# Interface mutations in a minibinder against a Bacillota PRD domain-containing protein

The starting design was a three-helix, 63-residue minibinder that laid its third helix across a PRD domain-containing protein from Bacillota.

Target sequence: MIQEKLTVLKTANVIDEAVYQYMQEVLSVLETKELVEKSEVFMTHLAMATARQQKGESVGALDALIVEQMKAETQYEEAVAIWHELAALAPVTFHEDELAYLYLHLCTMLAED

Starting binder sequence: QKKLSKKEQEEIVREIYRKARKLGINDESLLEEIEMQMQEGGDPEAVRLAKLVLRIFERRLNQ

The predicted pose of the binder on its target:
């Protein structure tokens, strides 16, 4: 499912080869953490965010209340730790407005069902 | 992994919108994304996102 979605995004030129390869590296990391099955929304958001950074495009800021309160989630520190691993592989540097959404989706991926 | 009924999904979305109004949150893109994901069959990931956001709103309203 996620691989098919990534192929569609690449075929449609929404992401380029560099972003596509980055997504493959991210999947490899998530596989070692047994998170791939929960990762479709996060992966889709990350692919789009990476492509936006390549193009110099911005996103609106996530509401400050959500940003502040997200740090109180039990899984937040794990989300930050995972992000540091993924950011080290990235072909771009992410603006703080993108990071806020990435953390939200990481916290979602890590949340209990 | 339990799946929510359609009624339960709609109730969660209504509560999110209601609490967002009380808190003065106007992040329509996030709220619409949650609503859309919930309507597309209540994927466990969509439910997790909705519950996380609802938990954040409830925590703030109780302060």
């Amino acid at each position: 499912m996620i691989q098919e979605k990534l192929t569609v995004l690449k075929t449609a030129n929404v992401i380029d080869e560099a972003v596509y390869q980055y997504m493959q590296e991210v999947l490899s990391v998530l596989e070692t953490k047994e998170l791939v099955e929960k990762s479709e929304v996060f992966m889709t958001h990350l692919a789009m965010a990476t492509a936006r950074q390549q193009k110099g495009e911005s996103v609106g800021a996530l509401d400050a209340l959500i940003v502040e309160q997200m740090k109180a989630e039990t899984q937040y520190e794990e989300a930050v730790a995972i992000w540091h691993e993924l950011a080290a592989l990235a072909p771009v540097t992410f603006h703080e407005d993108e990071l806020a959404y990435l953390y939200l989706h990481l916290c979602t991926m890590l949340a209990e069902d | 992994q339990k799946k929510l009924s359609k009624k339960e999904q709609e109730e969660i979305v209504r509560e999110i919108y209601r609490k967002a109004r009380k808190l003065g949150i106007n992040d329509e893109s996030l709220l619409e994304e949650i609503e859309m994901q919930m309507q597309e069959g209540g994927d466990p990931e969509a439910v997790r996102l909705a519950k996380l956001v609802l938990r954040i709103f409830e925590r703030r309203l109780n302060q």

All structures and binding changes described here were computed, not measured.

In the middle of helix 3, binder Leu49, Leu52, Ile56 and Phe57 covered a largely nonpolar target surface that included Ile66, Met70, Leu104, Cys107 and Thr108. On one side, binder Glu45 met target Val41, and binder Arg48 formed a salt bridge with target Asp113. On the other, binder Arg55 and Arg59 paired with target Glu73. Binder Leu23, Ile25 and Arg60 gathered around target Leu65, while binder Leu30 reached target Leu104 from helix 2.

## Design 1

Leu23Phe, Leu49Phe, Ile56Ala and Arg59Lys were together predicted to be severely damaging. The binder could not be placed reliably, leaving its new contacts unknown. Alanine would strip away most of the side chain that had covered target Ile66, Gln69 and Met70, and lysine might not reproduce arginine's bonds to target Gln69 and Glu73.

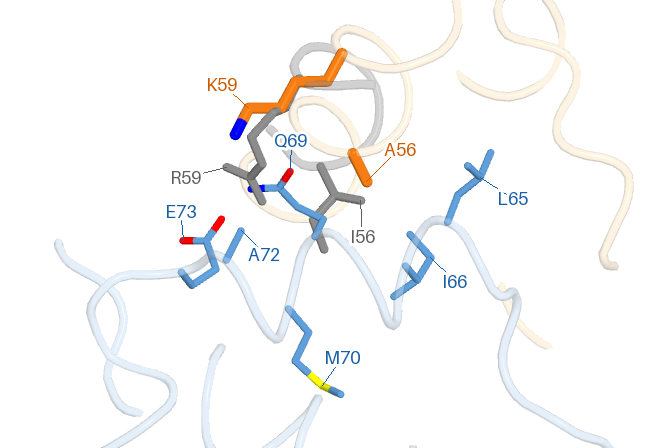
Binder Ile56Ala and Arg59Lys near target Ile66, Gln69, Met70 and Glu73, with old side chains gray, new ones orange and target residues blue. Dashes in these pictures mark polar contacts in a single prediction; a bond that most other predictions lack is treated as absent in the text.

## Design 2

With Leu23Met and Ile25Lys, predicted affinity was much lower than for the starting design. No dependable complex emerged. Both original residues had rested against target Leu65, and a charged lysine may suit that nonpolar contact poorly, despite the nearby target Asp63.

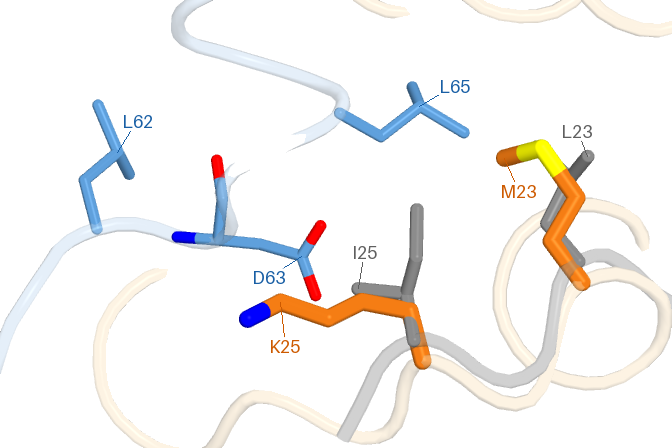
Ile25Lys and Leu23Met, overlaid on the earlier pose, beside target Leu62, Asp63 and Leu65.

## Design 3

Arg48His and Arg55Gln were predicted to be highly damaging, and the binding geometry became uncertain. The arginines had paired with target Asp113 and Glu73, respectively. Shorter, largely uncharged replacements would probably forfeit those salt bridges.

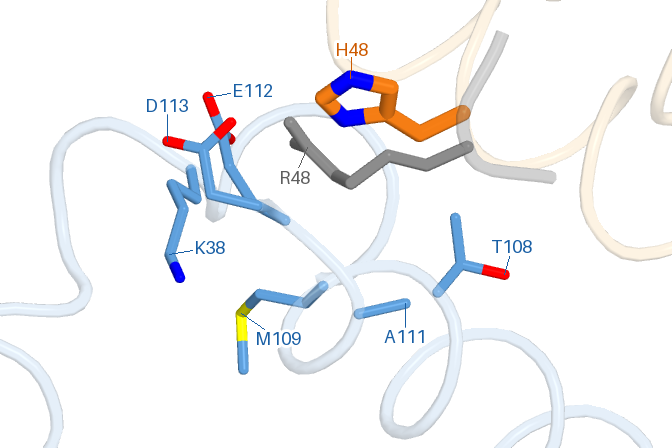
Arg48His near target Lys38, Thr108, Ala111 and Asp113.

## Design 4

Combining Gln1Arg, Glu33His, Arg48Trp and Arg60Tyr lowered predicted affinity sharply. The binder had no well-defined placement. Binder Gln1 and Arg48 had both engaged target Asp113, and a bulky, neutral tryptophan could not replace the charge pairing, although its share of the loss was not isolated.

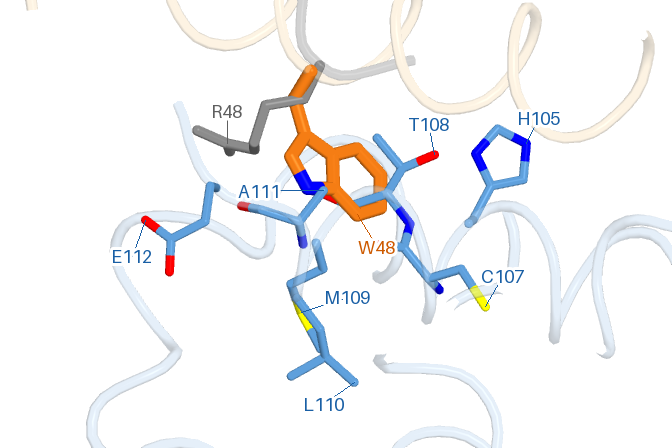
Arg48Trp, overlaid on the earlier pose, near target Thr108, Met109 and Ala111.

## Design 5

Gln1His with Arg59Ser was predicted to be strongly damaging. Binder His1 no longer held target Asp113, and Ser59 only grazed target Gln69, giving up arginine's hydrogen bonds there and its salt bridge to target Glu73. New contacts elsewhere, including binder Glu40 with target Lys5, apparently did not compensate.

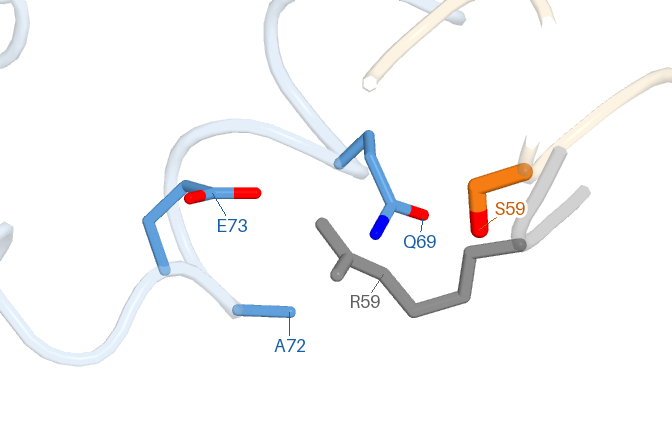
Arg59Ser beside target Gln69, Ala72 and Glu73.

## Design 6

Glu33Lys with Ile56Phe was predicted to be advantageous. Binder Glu33 had only brushed target His105, whereas Lys33 hydrogen-bonded to target His45. Phe56 kept isoleucine's contacts with target Ile66, Gln69 and Met70 and extended to Glu73, suggesting that the larger ring covered this patch more fully. Either mutation could have supplied the gain, and both were carried forward in the working design.

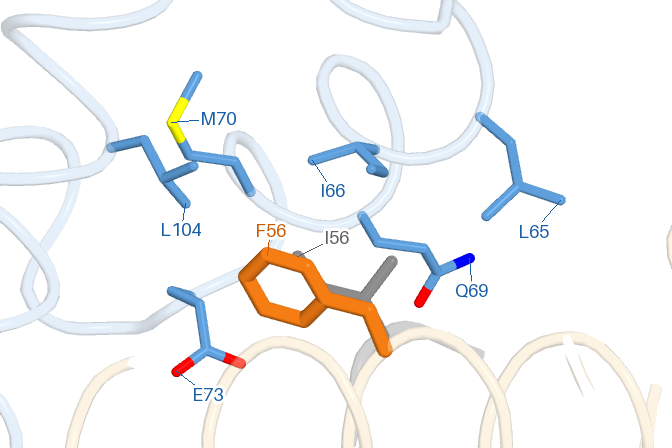
Ile56Phe among target Ile66, Gln69, Met70, Glu73 and Leu104.

## Design 7

Ile16Leu and Ile25Val left predicted affinity far lower than that of the new working design. No reliable arrangement was found. Binder Ile25 had touched target Asp63, while Ile16 had no stable target contact, so the contacts did not explain such a large loss from conservative changes.

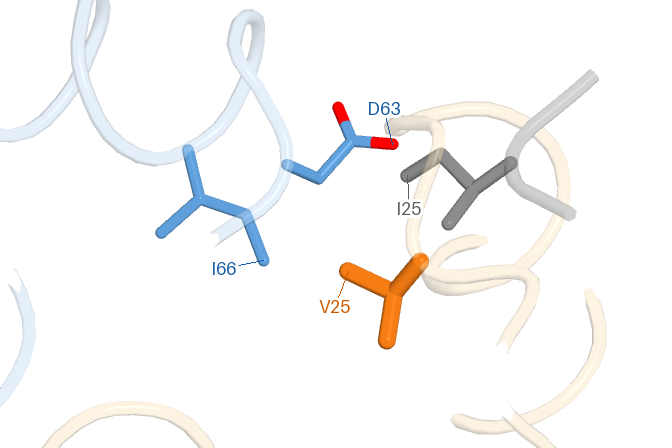
Ile25Val, overlaid on the earlier pose, near target Asp63 and Ile66.

## Design 8

Asp27Tyr and Arg48Glu were predicted to be very damaging, and the binder adopted a different pose. Its Tyr27 met target Leu65, Ile66 and Gln69, where aspartate had merely skimmed Ala61. Binder Arg48 had bonded to target Asp113 and the backbone of Thr108, Met109 and Ala111, but Glu48 only brushed target Val41. Reversing the charge plausibly released this anchor.

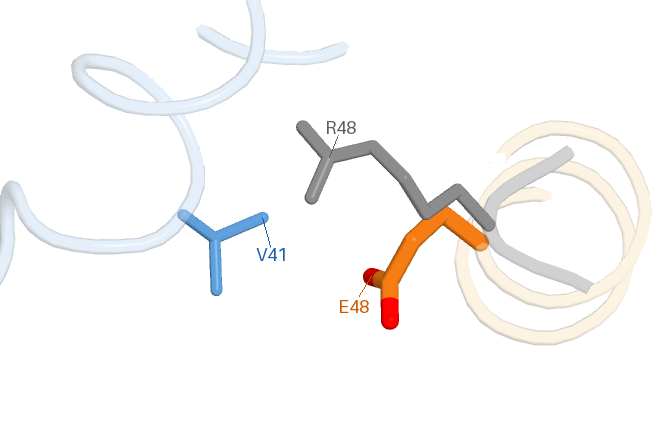
Arg48Glu near target Val41, with the old binder overlaid on the new pose.

## Design 9

After Lys33Asn, Arg48Ile, Leu49His and Arg55Lys, predicted affinity was much lower. The complex could not be modelled with confidence. Isoleucine's side chain cannot make the polar bonds of binder Arg48, and histidine would put a polar ring where leucine had met target Leu104; either may have contributed.

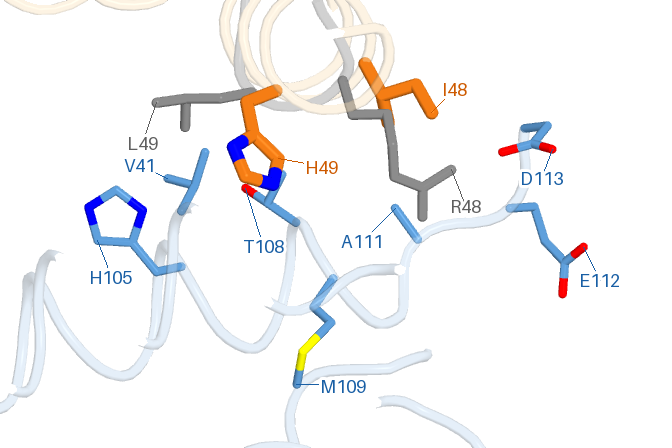
Arg48Ile and Leu49His, overlaid on the earlier pose, near target His105, Thr108 and Asp113.

## Design 10

Leu23Val, Ile25Trp, Arg59Phe and Arg60Lys were predicted to be severely damaging, with no trustworthy placement. Phenylalanine could not preserve the bonds from binder Arg59 to target Gln69 and Glu73. The size changes at binder positions 23 and 25 may also have spoiled the fit around target Asp63 and Leu65.

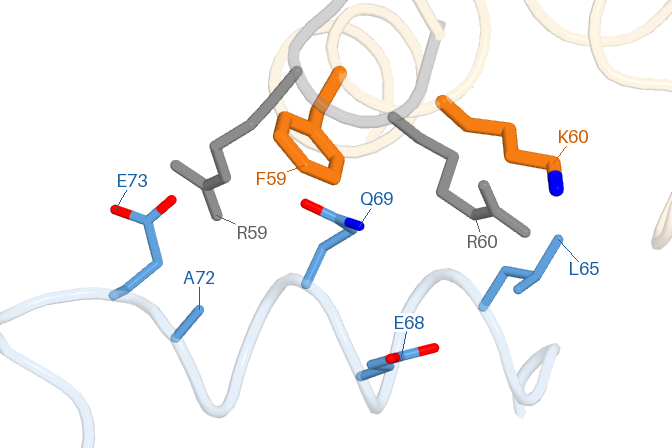
Arg59Phe and Arg60Lys beside target Leu65, Glu68, Gln69 and Glu73.

## Design 11

Lys19Leu, Asp27Asn, Asp43Asn and Leu52Met were predicted to be tolerated, with little net change. Binder Asn27 gained hydrogen bonds to target Tyr101 and the Asp63 backbone, while Asn43 removed a negative charge near target Glu40. Binder Met52 traded target Glu73 for Leu104, and binder position 19 stayed off the interface. Backbone bonds lost by binder Arg48 may have offset any gains. The mutations were not kept.

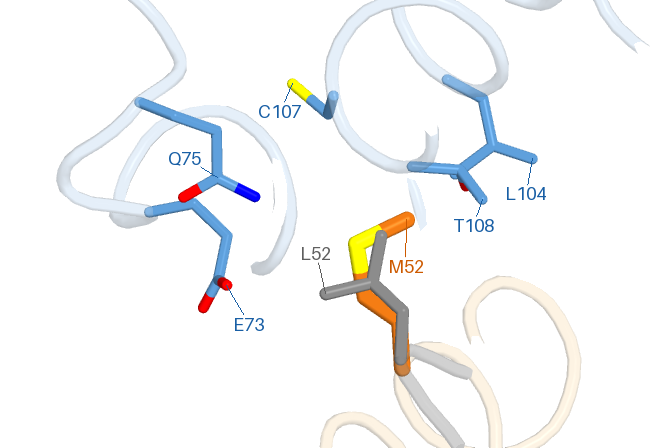
Leu52Met among target Glu73, Leu104, Cys107 and Thr108.

## Design 12

Arg48Lys, Leu52Met, Arg59Phe and Gln63His gave far lower predicted affinity. Binder Lys48 preserved the salt bridge to target Asp113, but Met52 retained only target Cys107. Binder Phe59 leaned on target Gln69 without arginine's hydrogen bonds or its pairing with target Glu73. As in design 5, losing those polar contacts was a plausible cause.

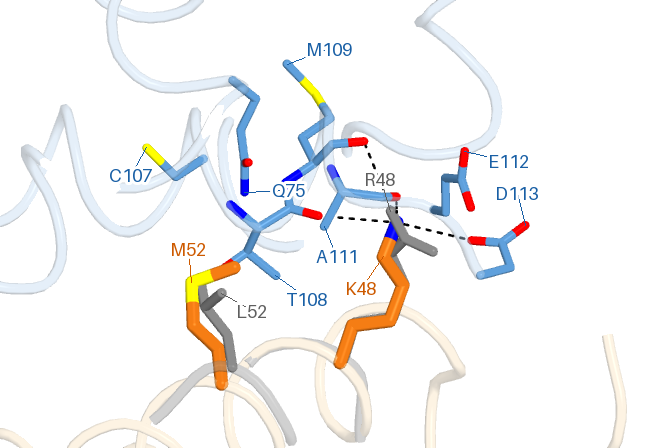
Arg48Lys and Leu52Met near target Cys107, Thr108, Ala111 and Asp113.

## Design 13

The set Asp43Tyr, Glu45Asp, Phe56Ile and Arg60Met was predicted to be highly damaging. Binder Glu45 had hydrogen-bonded to the backbone of target Ser39, Glu40 and Val41; the shorter aspartate simply lay against Val41. Binder Ile56 gave up the ring's contact with target Glu73, and Met60 lost a salt bridge to target Glu68. These losses may have accumulated.

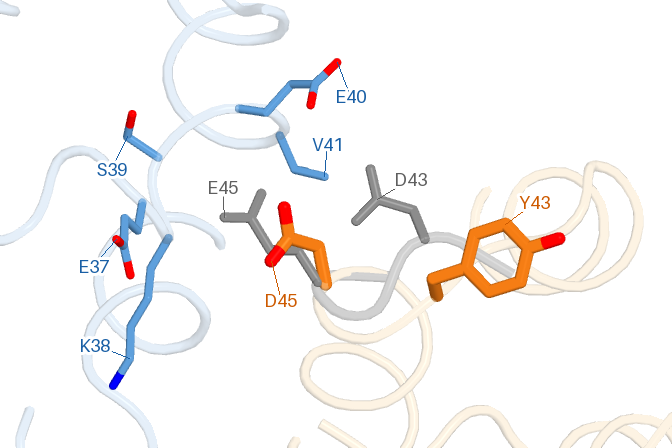
Glu45Asp and Asp43Tyr beside target Lys38, Ser39, Glu40 and Val41.

## Design 14

With Gln9Ala, Ile25Val, Ile34Val and Leu52Met, predicted affinity was essentially unchanged, and the working design was retained. Binder Val25 touched target Leu65 as well as Asp63, and Met52 again exchanged target Glu73 for Leu104. Binder positions 9 and 34 made no lasting target contact. Valine at position 25 was therefore unlikely to explain design 7 by itself.

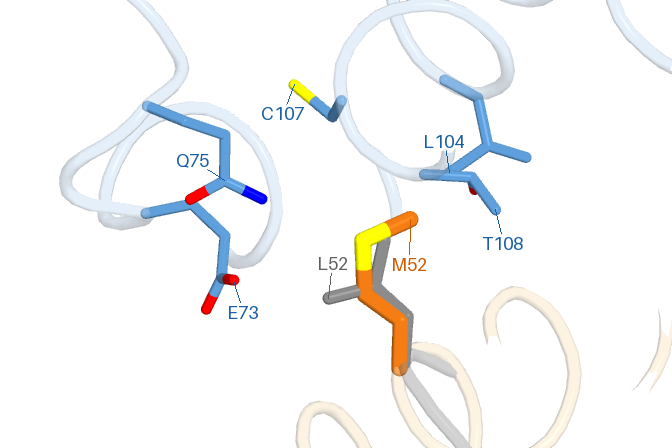
Leu52Met near target Glu73, Gln75, Leu104, Cys107 and Thr108.

## Design 15

Ile25Arg and Arg60Met were predicted to be strongly damaging. Binder Arg25 gained a salt bridge to target Asp63, while Met60 lost the one to target Glu68 and spread over target Leu65, Ile66 and Gln69. Binder Leu23 also came away from target Leu65. The new charge pair seemingly could not repay the disruption around it.

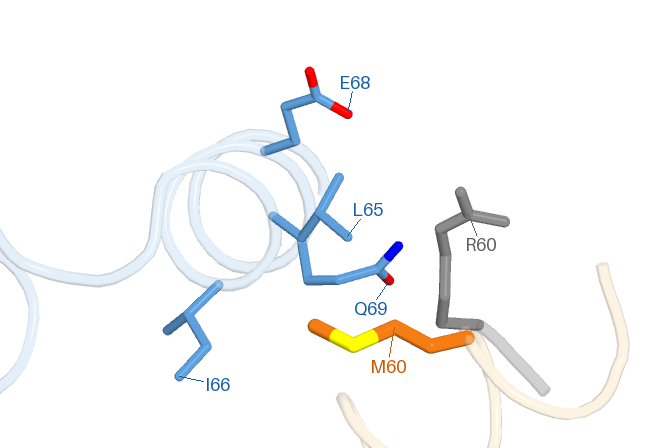
Arg60Met beside target Leu65, Ile66, Glu68 and Gln69.

## Design 16

Introducing Glu45Arg and Phe56Arg made predicted affinity much lower, and the binder's position was unresolved. Arginine at binder position 45 cannot accept backbone hydrogen bonds as glutamate can. At position 56, it would bring a charge against target Ile66 and Met70, probably a poor substitute for an aromatic ring.

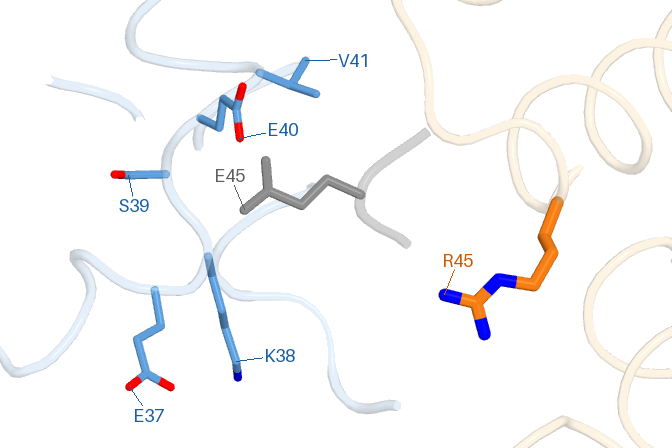
Glu45Arg, overlaid on the earlier pose, near target Lys38, Ser39, Glu40 and Val41.

## Design 17

Leu23Gln, Asp43Asn, Glu45Tyr and Arg59Met were predicted to be very damaging. No convincing complex was obtained. Asp43Asn had been tolerated in design 11, so suspicion fell on the other mutations, which replaced residues that had engaged target Leu65, the backbone around Glu40, and Gln69 and Glu73.

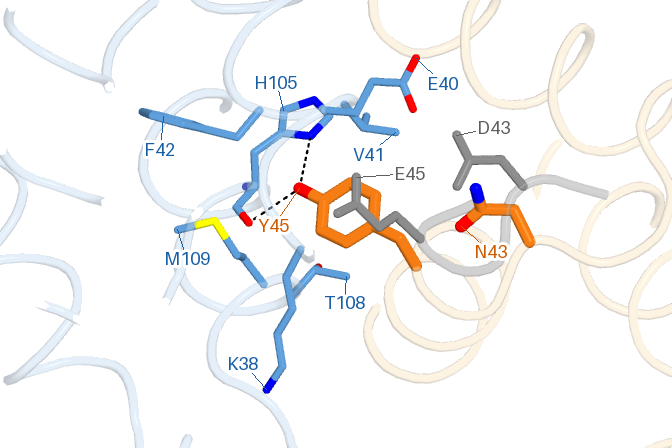
Glu45Tyr and Asp43Asn near target Lys38, Glu40, Val41 and Phe42.

## Design 18

Ile25Val, Leu30Phe, Arg48Lys and Arg60Lys gave higher predicted affinity. Binder Leu30 had touched only target Leu104, whereas Phe30 also reached target Leu62, Ile66 and Tyr101. Binder Val25 added target Leu65. Lys48 and Lys60 preserved the binder's salt bridges to target Asp113 and Glu68, and Lys48 kept the backbone hydrogen bonds. Broader nonpolar coverage by Phe30 was a plausible contributor, though it was never tested alone. All four mutations entered the working design.

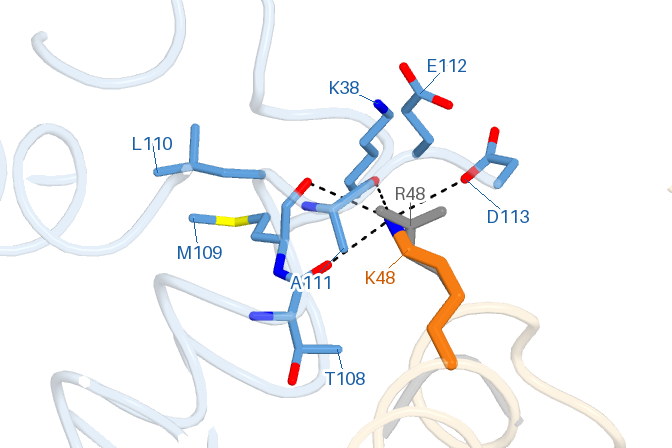
Arg48Lys among target Lys38, Thr108, Met109, Ala111 and Asp113.

## Design 19

Leu23Ala, Glu45Lys, Arg55His and Arg59His were predicted to be severely damaging to the updated working design. The binding mode could not be established. The histidines probably gave up the salt bridges to target Glu73, alanine offered less surface to target Leu65, and lysine may have been repelled by target Lys38.

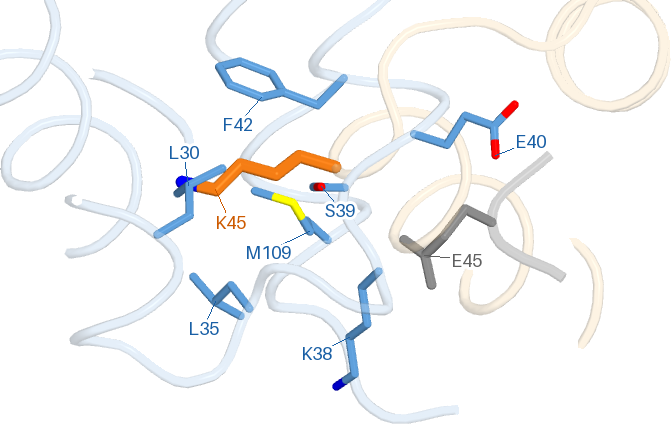
Glu45Lys, overlaid on the earlier pose, near target Lys38, Ser39 and Glu40.

## Final design and target preferences

Design 18 was the best overall, with a confidently modelled interface and far higher predicted affinity than the start. It carried Glu33Lys and Ile56Phe from design 6, plus Ile25Val, Leu30Phe, Arg48Lys and Arg60Lys.

Final binder sequence: QKKLSKKEQEEIVREIYRKARKLGVNDESFLEKIEMQMQEGGDPEAVKLAKLVLRFFERKLNQ

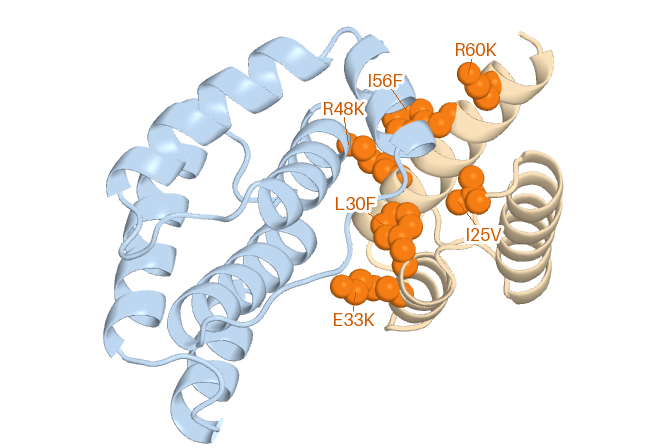
The final complex, with the target pale blue, the binder pale orange and side chains that differ from the start as orange spheres.

Because mutations always came in groups, preferences at single positions remained inferences. The predictions favored a nonpolar center, with phenylalanines at binder positions 30 and 56 covering target Leu62, Ile66, Met70, Tyr101 and Leu104. Binder Leu49, Leu52 and Phe57 completed this surface, and methionine could be tolerated at position 52. Target Leu65 was best served by binder Leu23 alongside valine or isoleucine at position 25.

Around that center, the predictions favored long, positive binder side chains: Arg55 and Arg59 facing target Glu73, and lysine or arginine at positions 48 and 60 facing target Asp113 and Glu68. They also favored keeping binder Glu45 beside target Val41. The role of binder Lys33 was less clear, since its hydrogen bond was not among the final contacts.

Every design that replaced binder Leu23, Glu45, Leu49, Arg55 or Arg59 had much lower predicted affinity. The predictions likewise argued against a neutral or acidic residue at binder position 48, an uncharged one at 60, a very bulky or positive one at 25, and a tiny or positive one at 56.